Designing a minibinder for a firefly S1 motif protein

A tyrosine sits on a loop between two strands of this target, an S1 motif domain-containing protein from Photinus pyralis. Nearby lie a hydrophobic patch and a charged, polar rim. All structures and effects on binding described here come from computation, not experiment.

Target sequence: MDLNKSLQRINAIGNAVERTVIKVRDMEVGKIYEIEKIKAISTQYGRGIVCEIAGNASIFLPQRMVKEMEENVIDQLNNLRMGVVLNGFLKNDTPKVELITIGN

Starting binder, the first parent sequence: MSQQQQEALRRFLMSFLMQLMEDLADELIEEAGDKVSNEELRKVAQKEIDKIYKNVKAQPELAIGKDAIRAQFEKAFEEVYEKHKNQ

The two are predicted to dock like this:
């Protein structure tokens, strides 16, 4: 692994870590959390997708969504006004997390 | 990196790991439902945690202990599993 890329990733994470993480299960059901920025992160534990939310908060997307979100998709979503919403739970208590476009 | 920055990064990474563990729990319950014994759950969780950790040596000073994560995961997973076991 290139040390300069590792340092850049570490520094980007460090600058973001002052945000409060809202756990998916702690989201208010039905509330649309407007996304300021969607970022892919690469950690020693794997790849994740972070939605930076107003109010100095961050939400980690469930891994099943991460698998479908390559960098080109993330770039496209960052050109749109997006929200993330907890739309309830499946019968197995799995959170239903969705990305939505916010209309004008 | 300062000690304060290291602690903040560890908390961020812990939050990320907990999301990964919840995602694993949800996947296992979706696939197996009431068929998963506690022994099978521990073996699956251990196997997945080991897969996640195989790259940890790149930054070991930021590593969160596997046993601590496993213990917390098992407590949280047991809570969700009891709910799904149809109480």
């Amino acid at each position: 692994m290139d040390l300069n890329k590792s340092l850049q990733r570490i520094n980007a994470i460090g600058n973001a870590v002052e945000r409060t993480v809202i756990k998916v299960r702690d989201m208010e059901v039905g509330k649309i959390y407007e996304i300021e920025k969607i970022k892919a992160i690469s950690t020693q534990y794997g790849r994740g997708i972070v939605c930076e939310i107003a109010g100095n908060a961050s939400i980690f997307l469930p891994q099943r969504m991460v698998k479908e979100m390559e960098e080109n998709v993330i770039d496209q979503l960052n050109n749109l006004r997006m929200g993330v919403v907890l739309n309830g739970f499946l019968k197995n208590d799995t959170p239903k997390v969705e990305l939505i476009t916010i209309g004008n | 990196m300062s000690q304060q920055q290291q602690e903040a990064l560890r908390r961020f990474l812990m939050s990320f790991l907990m999301q990964l563990m919840e995602d694993l729990a949800d996947e296992l319950i979706e696939e197996a439902g009431d068929k998963v014994s506690n022994e099978e759950l521990r073996k699956v969780a251990q196997k997945e945690i080991d897969k996640i950790y195989k790259n940890v040596k790149a930054q070991p000073e930021l590593a969160i202990g596997k046993d601590a994560i496993r213990a917390q995961f098992e407590k949280a997973f047991e809570e969700v599993y009891e709910k799904h076991k149809n109480q």

The binder has 87 residues in three helices, and its first helix lies across the site, beside that target tyrosine, Tyr45. Each variant mutates the parent sequence, the best binder so far, and is compared with it.

Problem: What follows from changing phenylalanine 16 to tyrosine, glutamate 22 to glutamine and aspartate 26 to tyrosine?

Solution: Predicted affinity decreases sharply, and the binder cannot be placed reliably. In the parent sequence, Phe16 rests against target Thr43, Phe60 and the stretch from Tyr45 to Gly48. Glu22 pairs with target Lys23 and Arg25, and Asp26 with Arg25. Altering the ring and removing both charges could each contribute.

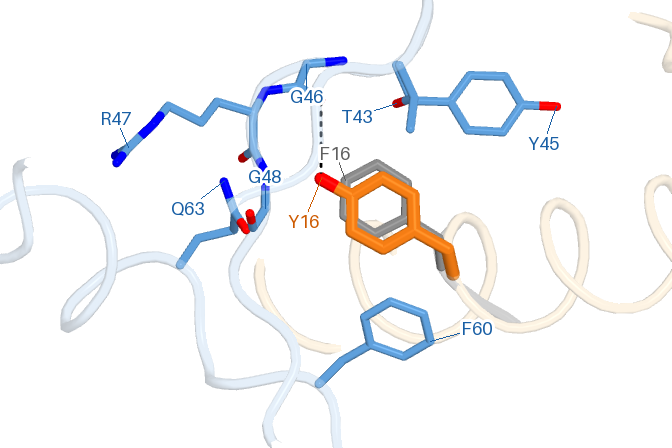
Phenylalanine 16 to tyrosine near target Tyr45, Gly48 and Phe60, with the old side chain gray, the new one orange and target residues blue. These views use one predicted model apiece and draw its polar contacts as dashes; the description keeps to bonds found in a majority of the models.

Problem: How does the binder respond to valine 56 to alanine and valine 80 to alanine?

Solution: The pair is predicted to boost binding, and this variant becomes the parent sequence. Ala56, in the second helix, keeps valine's contacts with target Gln44 and Tyr45. Ala80, in the third, newly grazes target Asn92, and binder Gln87 reaches target Lys91. Smaller side chains may let the helices settle closer.

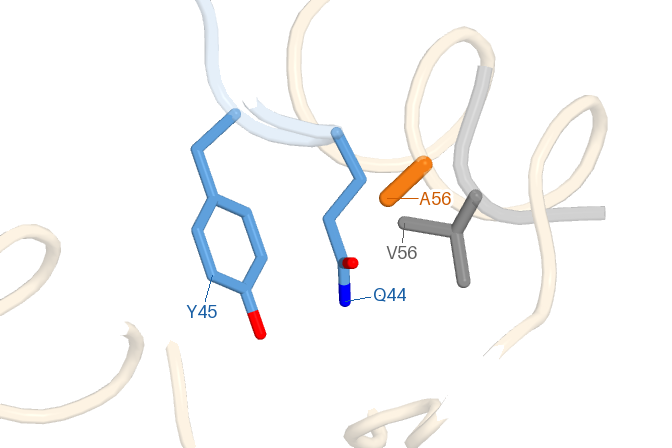
Valine 56 to alanine beside target Gln44 and Tyr45.

Problem: What about phenylalanine 16 to tryptophan, glutamate 30 to leucine and alanine 80 to methionine?

Solution: This variant is a poorer predicted binder. Trp16 gains target Ile41 and loses Arg47, while binder Phe12 loses Ile41, suggesting that the larger ring displaces its neighbor. Leu30 leans on target Asn92, Met80 brushes target Arg25, and binder Glu27 loses its salt bridge to target Lys67.

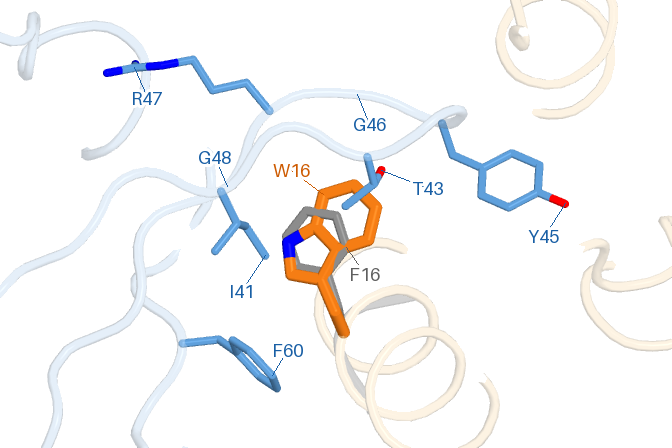
Phenylalanine 16 to tryptophan among target Ile41, Tyr45 and Phe60.

Problem: What is the effect of alanine 8 to threonine, phenylalanine 16 to methionine and glutamate 79 to lysine?

Solution: They are predicted to diminish binding greatly, leaving no trustworthy complex. Ala8 only skims target Val17 and Glu79 has no lasting target contact, so suspicion falls on position 16, where flexible methionine replaces a flat, rigid ring.

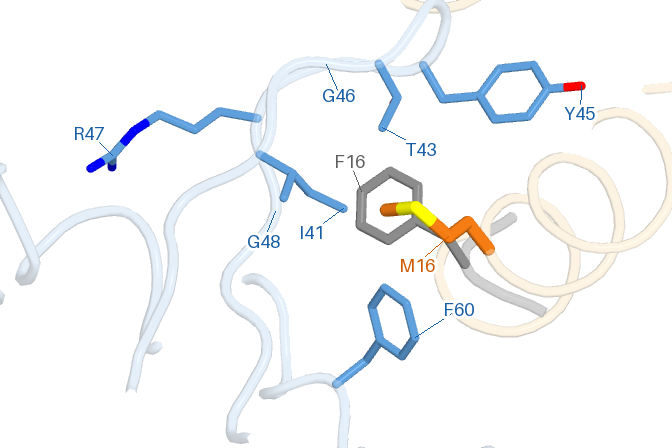
Phenylalanine 16 to methionine near target Thr43, Tyr45 and Phe60.

Problem: Where do phenylalanine 16 to tyrosine, asparagine 55 to aspartate and alanine 80 to leucine lead?

Solution: Predicted affinity decreases steeply. Tyr16 hydrogen bonds to the target backbone at Gly46 and Arg47 but loses Gly48, so its hydroxyl may be awkward to accommodate. Asp55 gives up a faint contact with target Gln44, Leu80 meets target Arg25, and binder Gln87 leaves target Lys91.

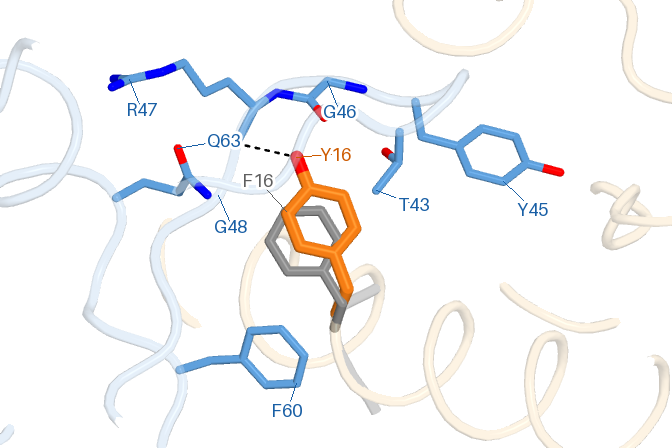
Phenylalanine 16 to tyrosine beside target Gly46, Arg47 and Gly48.

Problem: How do leucine 13 to phenylalanine and glutamate 27 to glutamine fare?

Solution: Together they are predicted to diminish binding. Phe13 keeps leucine's contact with target Thr43 and adds Ile13 and Gln44. Neutral Gln27, however, loses the salt bridge to target Lys67 and merely brushes Arg64. Either crowding or the lost charge could be responsible.

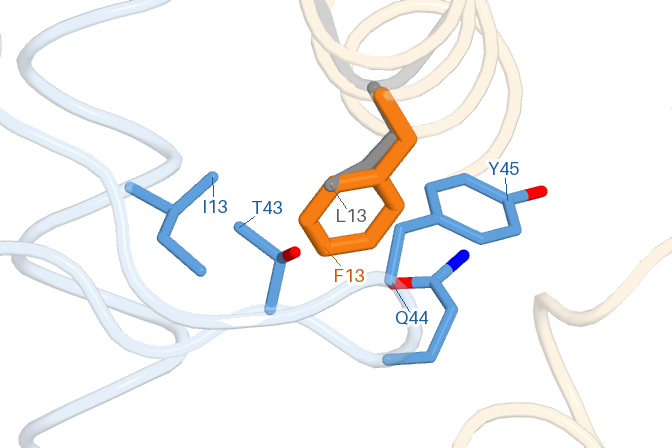
Leucine 13 to phenylalanine near target Ile13, Thr43 and Gln44.

Problem: What comes of glutamine 59 to histidine and glutamate 61 to asparagine, both in a binder loop?

Solution: Predicted affinity is essentially unchanged, and the parent sequence stays. His59 grazes target Gln44 as glutamine does. Asn61 gains a backbone hydrogen bond to Gln44, and binder His84 bonds to target Asn92. Such exposed bonds may simply replace bonds to water.

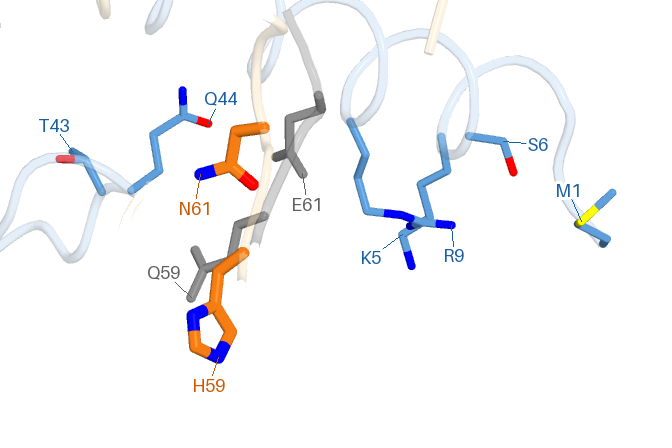
Glutamine 59 to histidine and glutamate 61 to asparagine near target Thr43 and Gln44.

Problem: What happens with phenylalanine 12 to tryptophan, glutamate 27 to serine and isoleucine 52 to valine?

Solution: The result is a much poorer predicted binder, with no dependable placement. Phe12 normally fills the hydrophobic patch of target Ala16, Val17, Ile41 and Phe60, where tryptophan may be too large. The other mutations remove the charge facing target Lys67 and shorten a side chain touching target Tyr45.

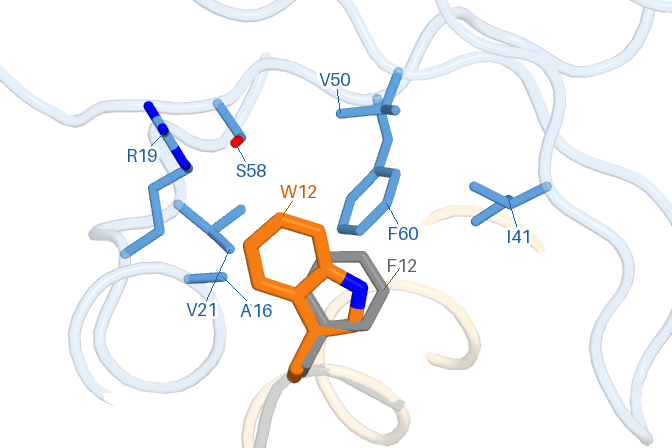
Phenylalanine 12 to tryptophan near target Ala16, Ile41 and Phe60.

Problem: What do serine 15 to alanine, alanine 56 to isoleucine and glutamine 59 to histidine do together?

Solution: Predicted affinity decreases substantially. Ala15 retains target Val21 and Ile56 retains target Gln44 and Tyr45, but His59 drifts from Gln44 and binder Ile64 loses Tyr45. Since His59 appeared earlier without harm, bulk at position 56 is a plausible cause.

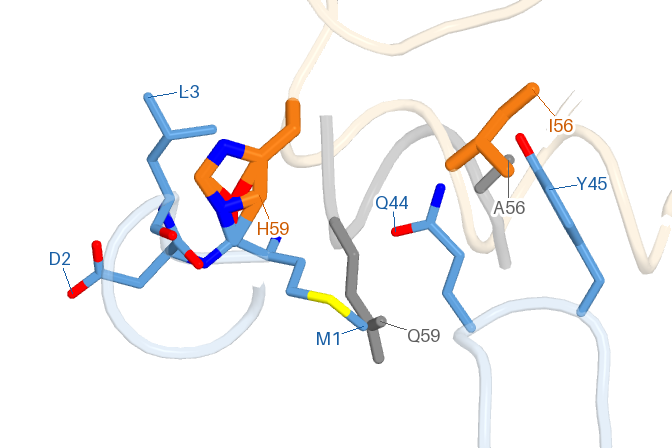
Glutamine 59 to histidine and alanine 56 to isoleucine near target Gln44 and Tyr45, with the old binder overlaid on the new pose.

Problem: How does the design take serine 15 to tyrosine, isoleucine 52 to glutamine and alanine 56 to glutamine?

Solution: These mutations are predicted to diminish binding severely. Tyr15 extends beyond target Val21 to Lys23. Both glutamines touch target Tyr45, and Gln56 hydrogen bonds to it while losing Gln44. Polar amides may suit that ring less than hydrocarbon does. Binder Lys83 also approaches the like-charged target Arg25.

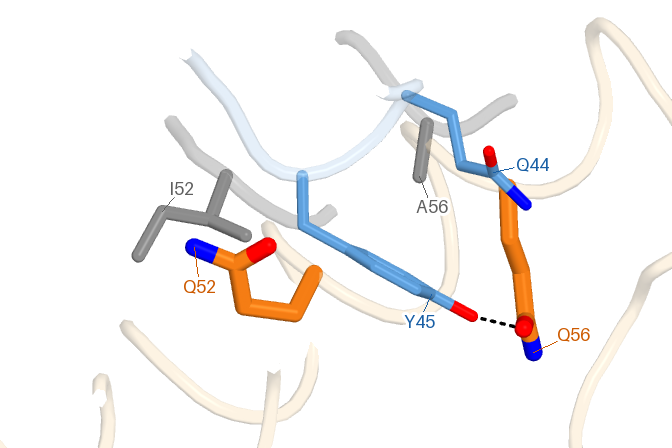
Alanine 56 to glutamine and isoleucine 52 to glutamine beside target Gln44 and Tyr45.

Problem: And glutamate 30 to asparagine with isoleucine 52 to glutamine?

Solution: This is a far poorer predicted binder. Asn30 turns slight contacts with target Asn92 and Thr94 into hydrogen bonds, but Gln52 scarcely reaches target Tyr45 and binder Ala56 loses target Gln44. Loosening around the target's tyrosine loop may outweigh the new bonds.

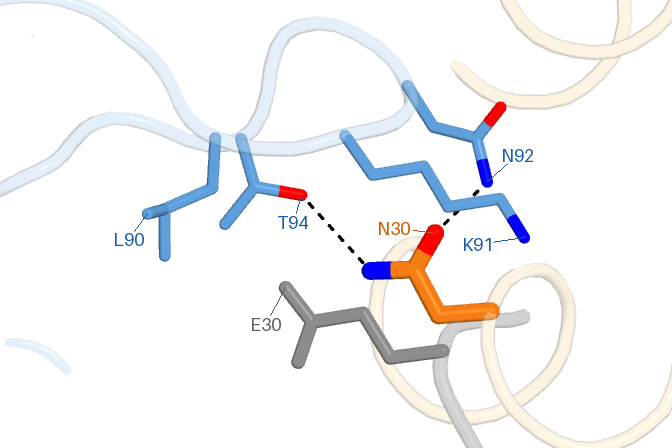
Glutamate 30 to asparagine beside target Asn92 and Thr94.

Problem: What results from phenylalanine 12 to isoleucine, isoleucine 52 to phenylalanine and glutamine 59 to tryptophan?

Solution: Predicted affinity decreases drastically, and the modelled arrangement is unreliable. Branched isoleucine may fill the hydrophobic patch poorly, while the new rings could crowd target Gln44 and Tyr45.

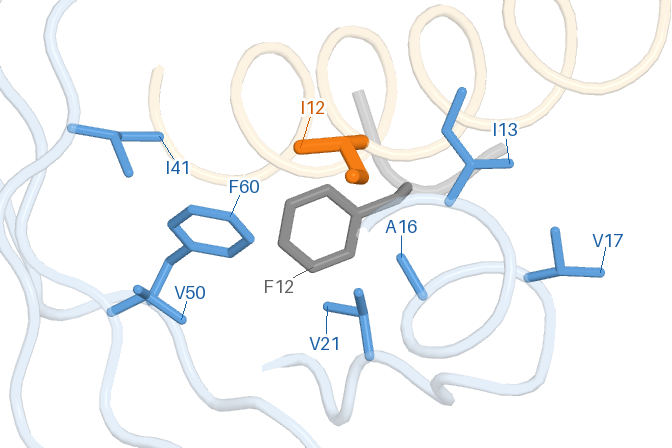
Phenylalanine 12 to isoleucine near target Val17, Ile41 and Phe60.

Problem: How do methionine 1 to valine, glutamate 22 to glutamine and glutamate 30 to threonine perform?

Solution: They make a poorer predicted binder. Position 1 stays clear of the target, and Thr30 still only skims target Asn92 and Thr94. Gln22 touches target Arg25 but loses the salt bridges to it and Lys23, while binder Lys83 nears Arg25. A worse charge match is the likely explanation.

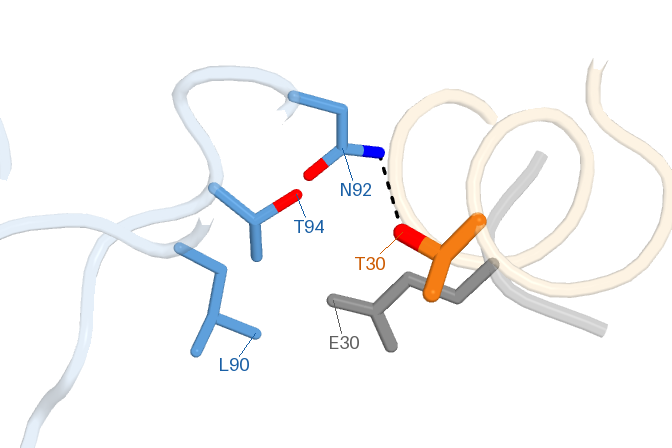
Glutamate 30 to threonine near target Asn92 and Thr94.

Problem: What is the consequence of phenylalanine 12 to proline and isoleucine 64 to valine?

Solution: Binding is predicted to diminish sharply, and no credible complex emerges. Proline removes the ring from the hydrophobic patch and, lacking a backbone amide hydrogen, may distort the first helix. Valine shortens a loop residue that touches target Tyr45.

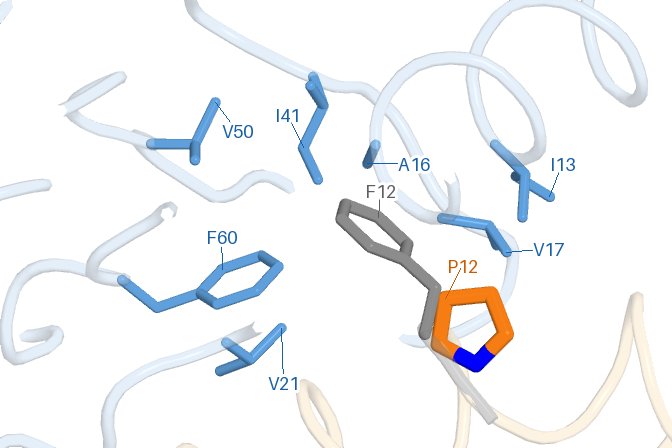
Phenylalanine 12 to proline near target Ala16, Val17 and Phe60.

Problem: What about phenylalanine 16 to isoleucine, glutamate 61 to leucine and alanine 63 to glutamate?

Solution: Predicted affinity decreases heavily, with the binder's position uncertain. In the parent sequence, Glu61 makes no persistent target contact and Ala63 just grazes target Gln44. The likelier cause is Ile16, which offers no flat face to target Gly46 and Gly48.

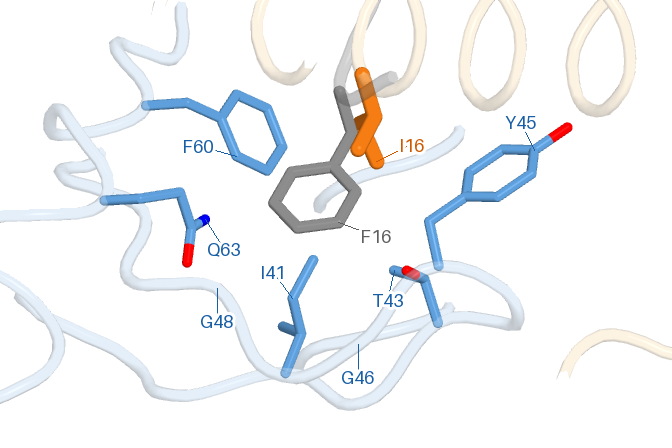
Phenylalanine 16 to isoleucine near target Gly46, Gly48 and Phe60.

Problem: What follows from serine 15 to glutamine and alanine 58 to glutamate?

Solution: Predicted binding holds about level, so the parent sequence is retained. Gln15 touches target Val21 just as serine does, and position 58 remains off the interface. Both positions apparently have room for a longer polar side chain.

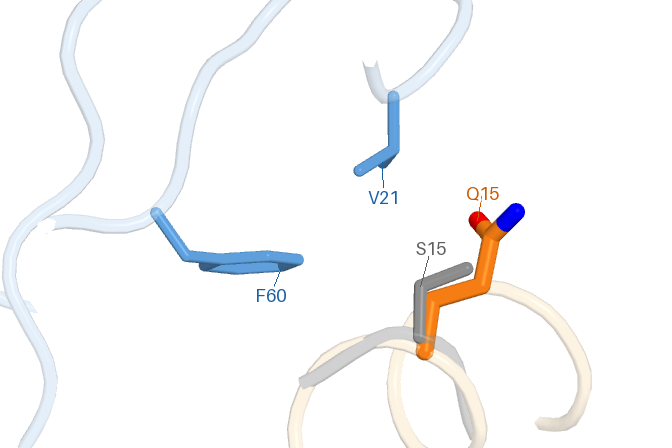
Serine 15 to glutamine near target Val21 and Phe60.

Problem: How does the binder fare with alanine 58 to leucine and glutamate 61 to aspartate?

Solution: Predicted affinity decreases. Asp61 stays away from the target, but Leu58 now meets target Gln44 and Tyr45, and binder Ala56 loses Tyr45. Unlike glutamate, leucine at position 58 may draw the target loop into a less favorable arrangement.

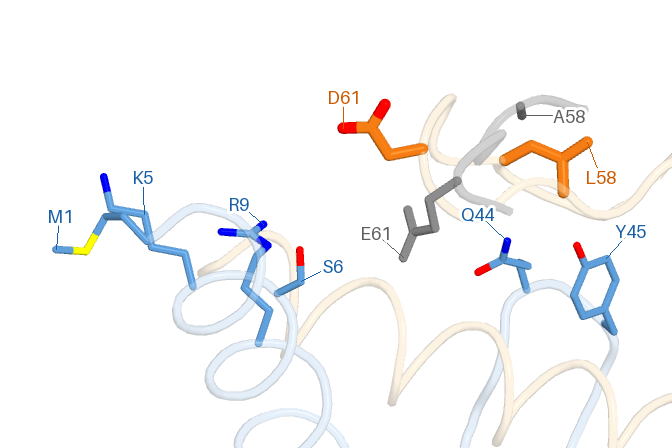
Alanine 58 to leucine and glutamate 61 to aspartate near target Gln44 and Tyr45.

Problem: What is the effect of serine 15 to alanine, serine 37 to proline and glutamate 78 to lysine?

Solution: This variant is a better predicted binder and becomes the parent sequence. Ala15 keeps target Val21, while Pro37 and Lys78 make no sustained target contact. Binder Phe16 gains target Ile41, and binder Gln19 hydrogen bonds to the backbone of target Val24. Binder Glu27, Ile52 and Ala56 lose target Lys67, Tyr45 and Gln44, respectively. Alanine favors helices and proline stiffens loops, so the binder may sit differently, but the contacts cannot assign credit.

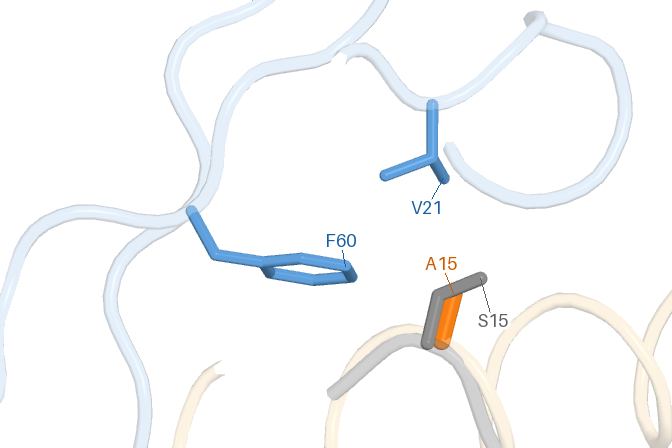
Serine 15 to alanine near target Val21 and Phe60.

That variant is the best overall and a far better predicted binder than the start, with a confidently modelled interface. It carries Ala15, Pro37, Ala56, Lys78 and Ala80.

Final sequence: MSQQQQEALRRFLMAFLMQLMEDLADELIEEAGDKVPNEELRKVAQKEIDKIYKNAKAQPELAIGKDAIRAQFEKAFKEAYEKHKNQ

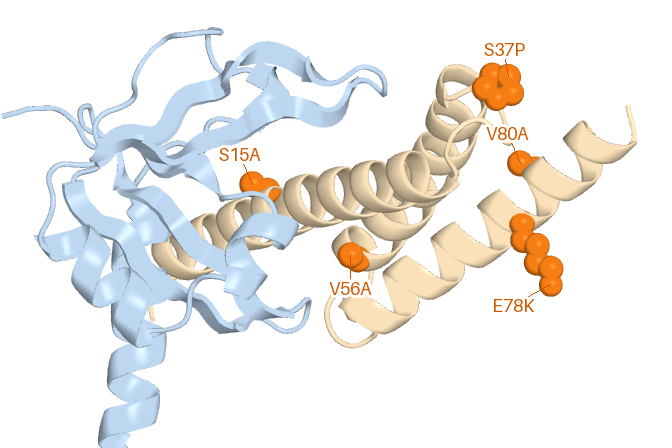
The final complex, with the target pale blue, the binder pale orange and side chains differing from the start as orange spheres.

The predictions favor an interface carried by the binder's first helix, with Phe12 in the patch around target Val17, Ile41 and Phe60, and Phe16 against the target's tyrosine loop. Every variant replacing either ring does worse, though always alongside other mutations. Binder Leu13 covers target Thr43, and Leu17 and Leu20 supply hydrocarbon for target Tyr45.

At the rim, the models favor acids: binder Glu22, Asp26 and Glu30 pair with target Lys23, Arg25 and Arg64, respectively, while binder Gln19 and Asp23 bond to the target backbone. They also favor alanine at binder positions 56 and 80. They argue against added bulk beside target Tyr45, glutamine at binder position 52, and giving up the first helix's acids. Extra hydrogen bonds alone do not promise higher predicted affinity.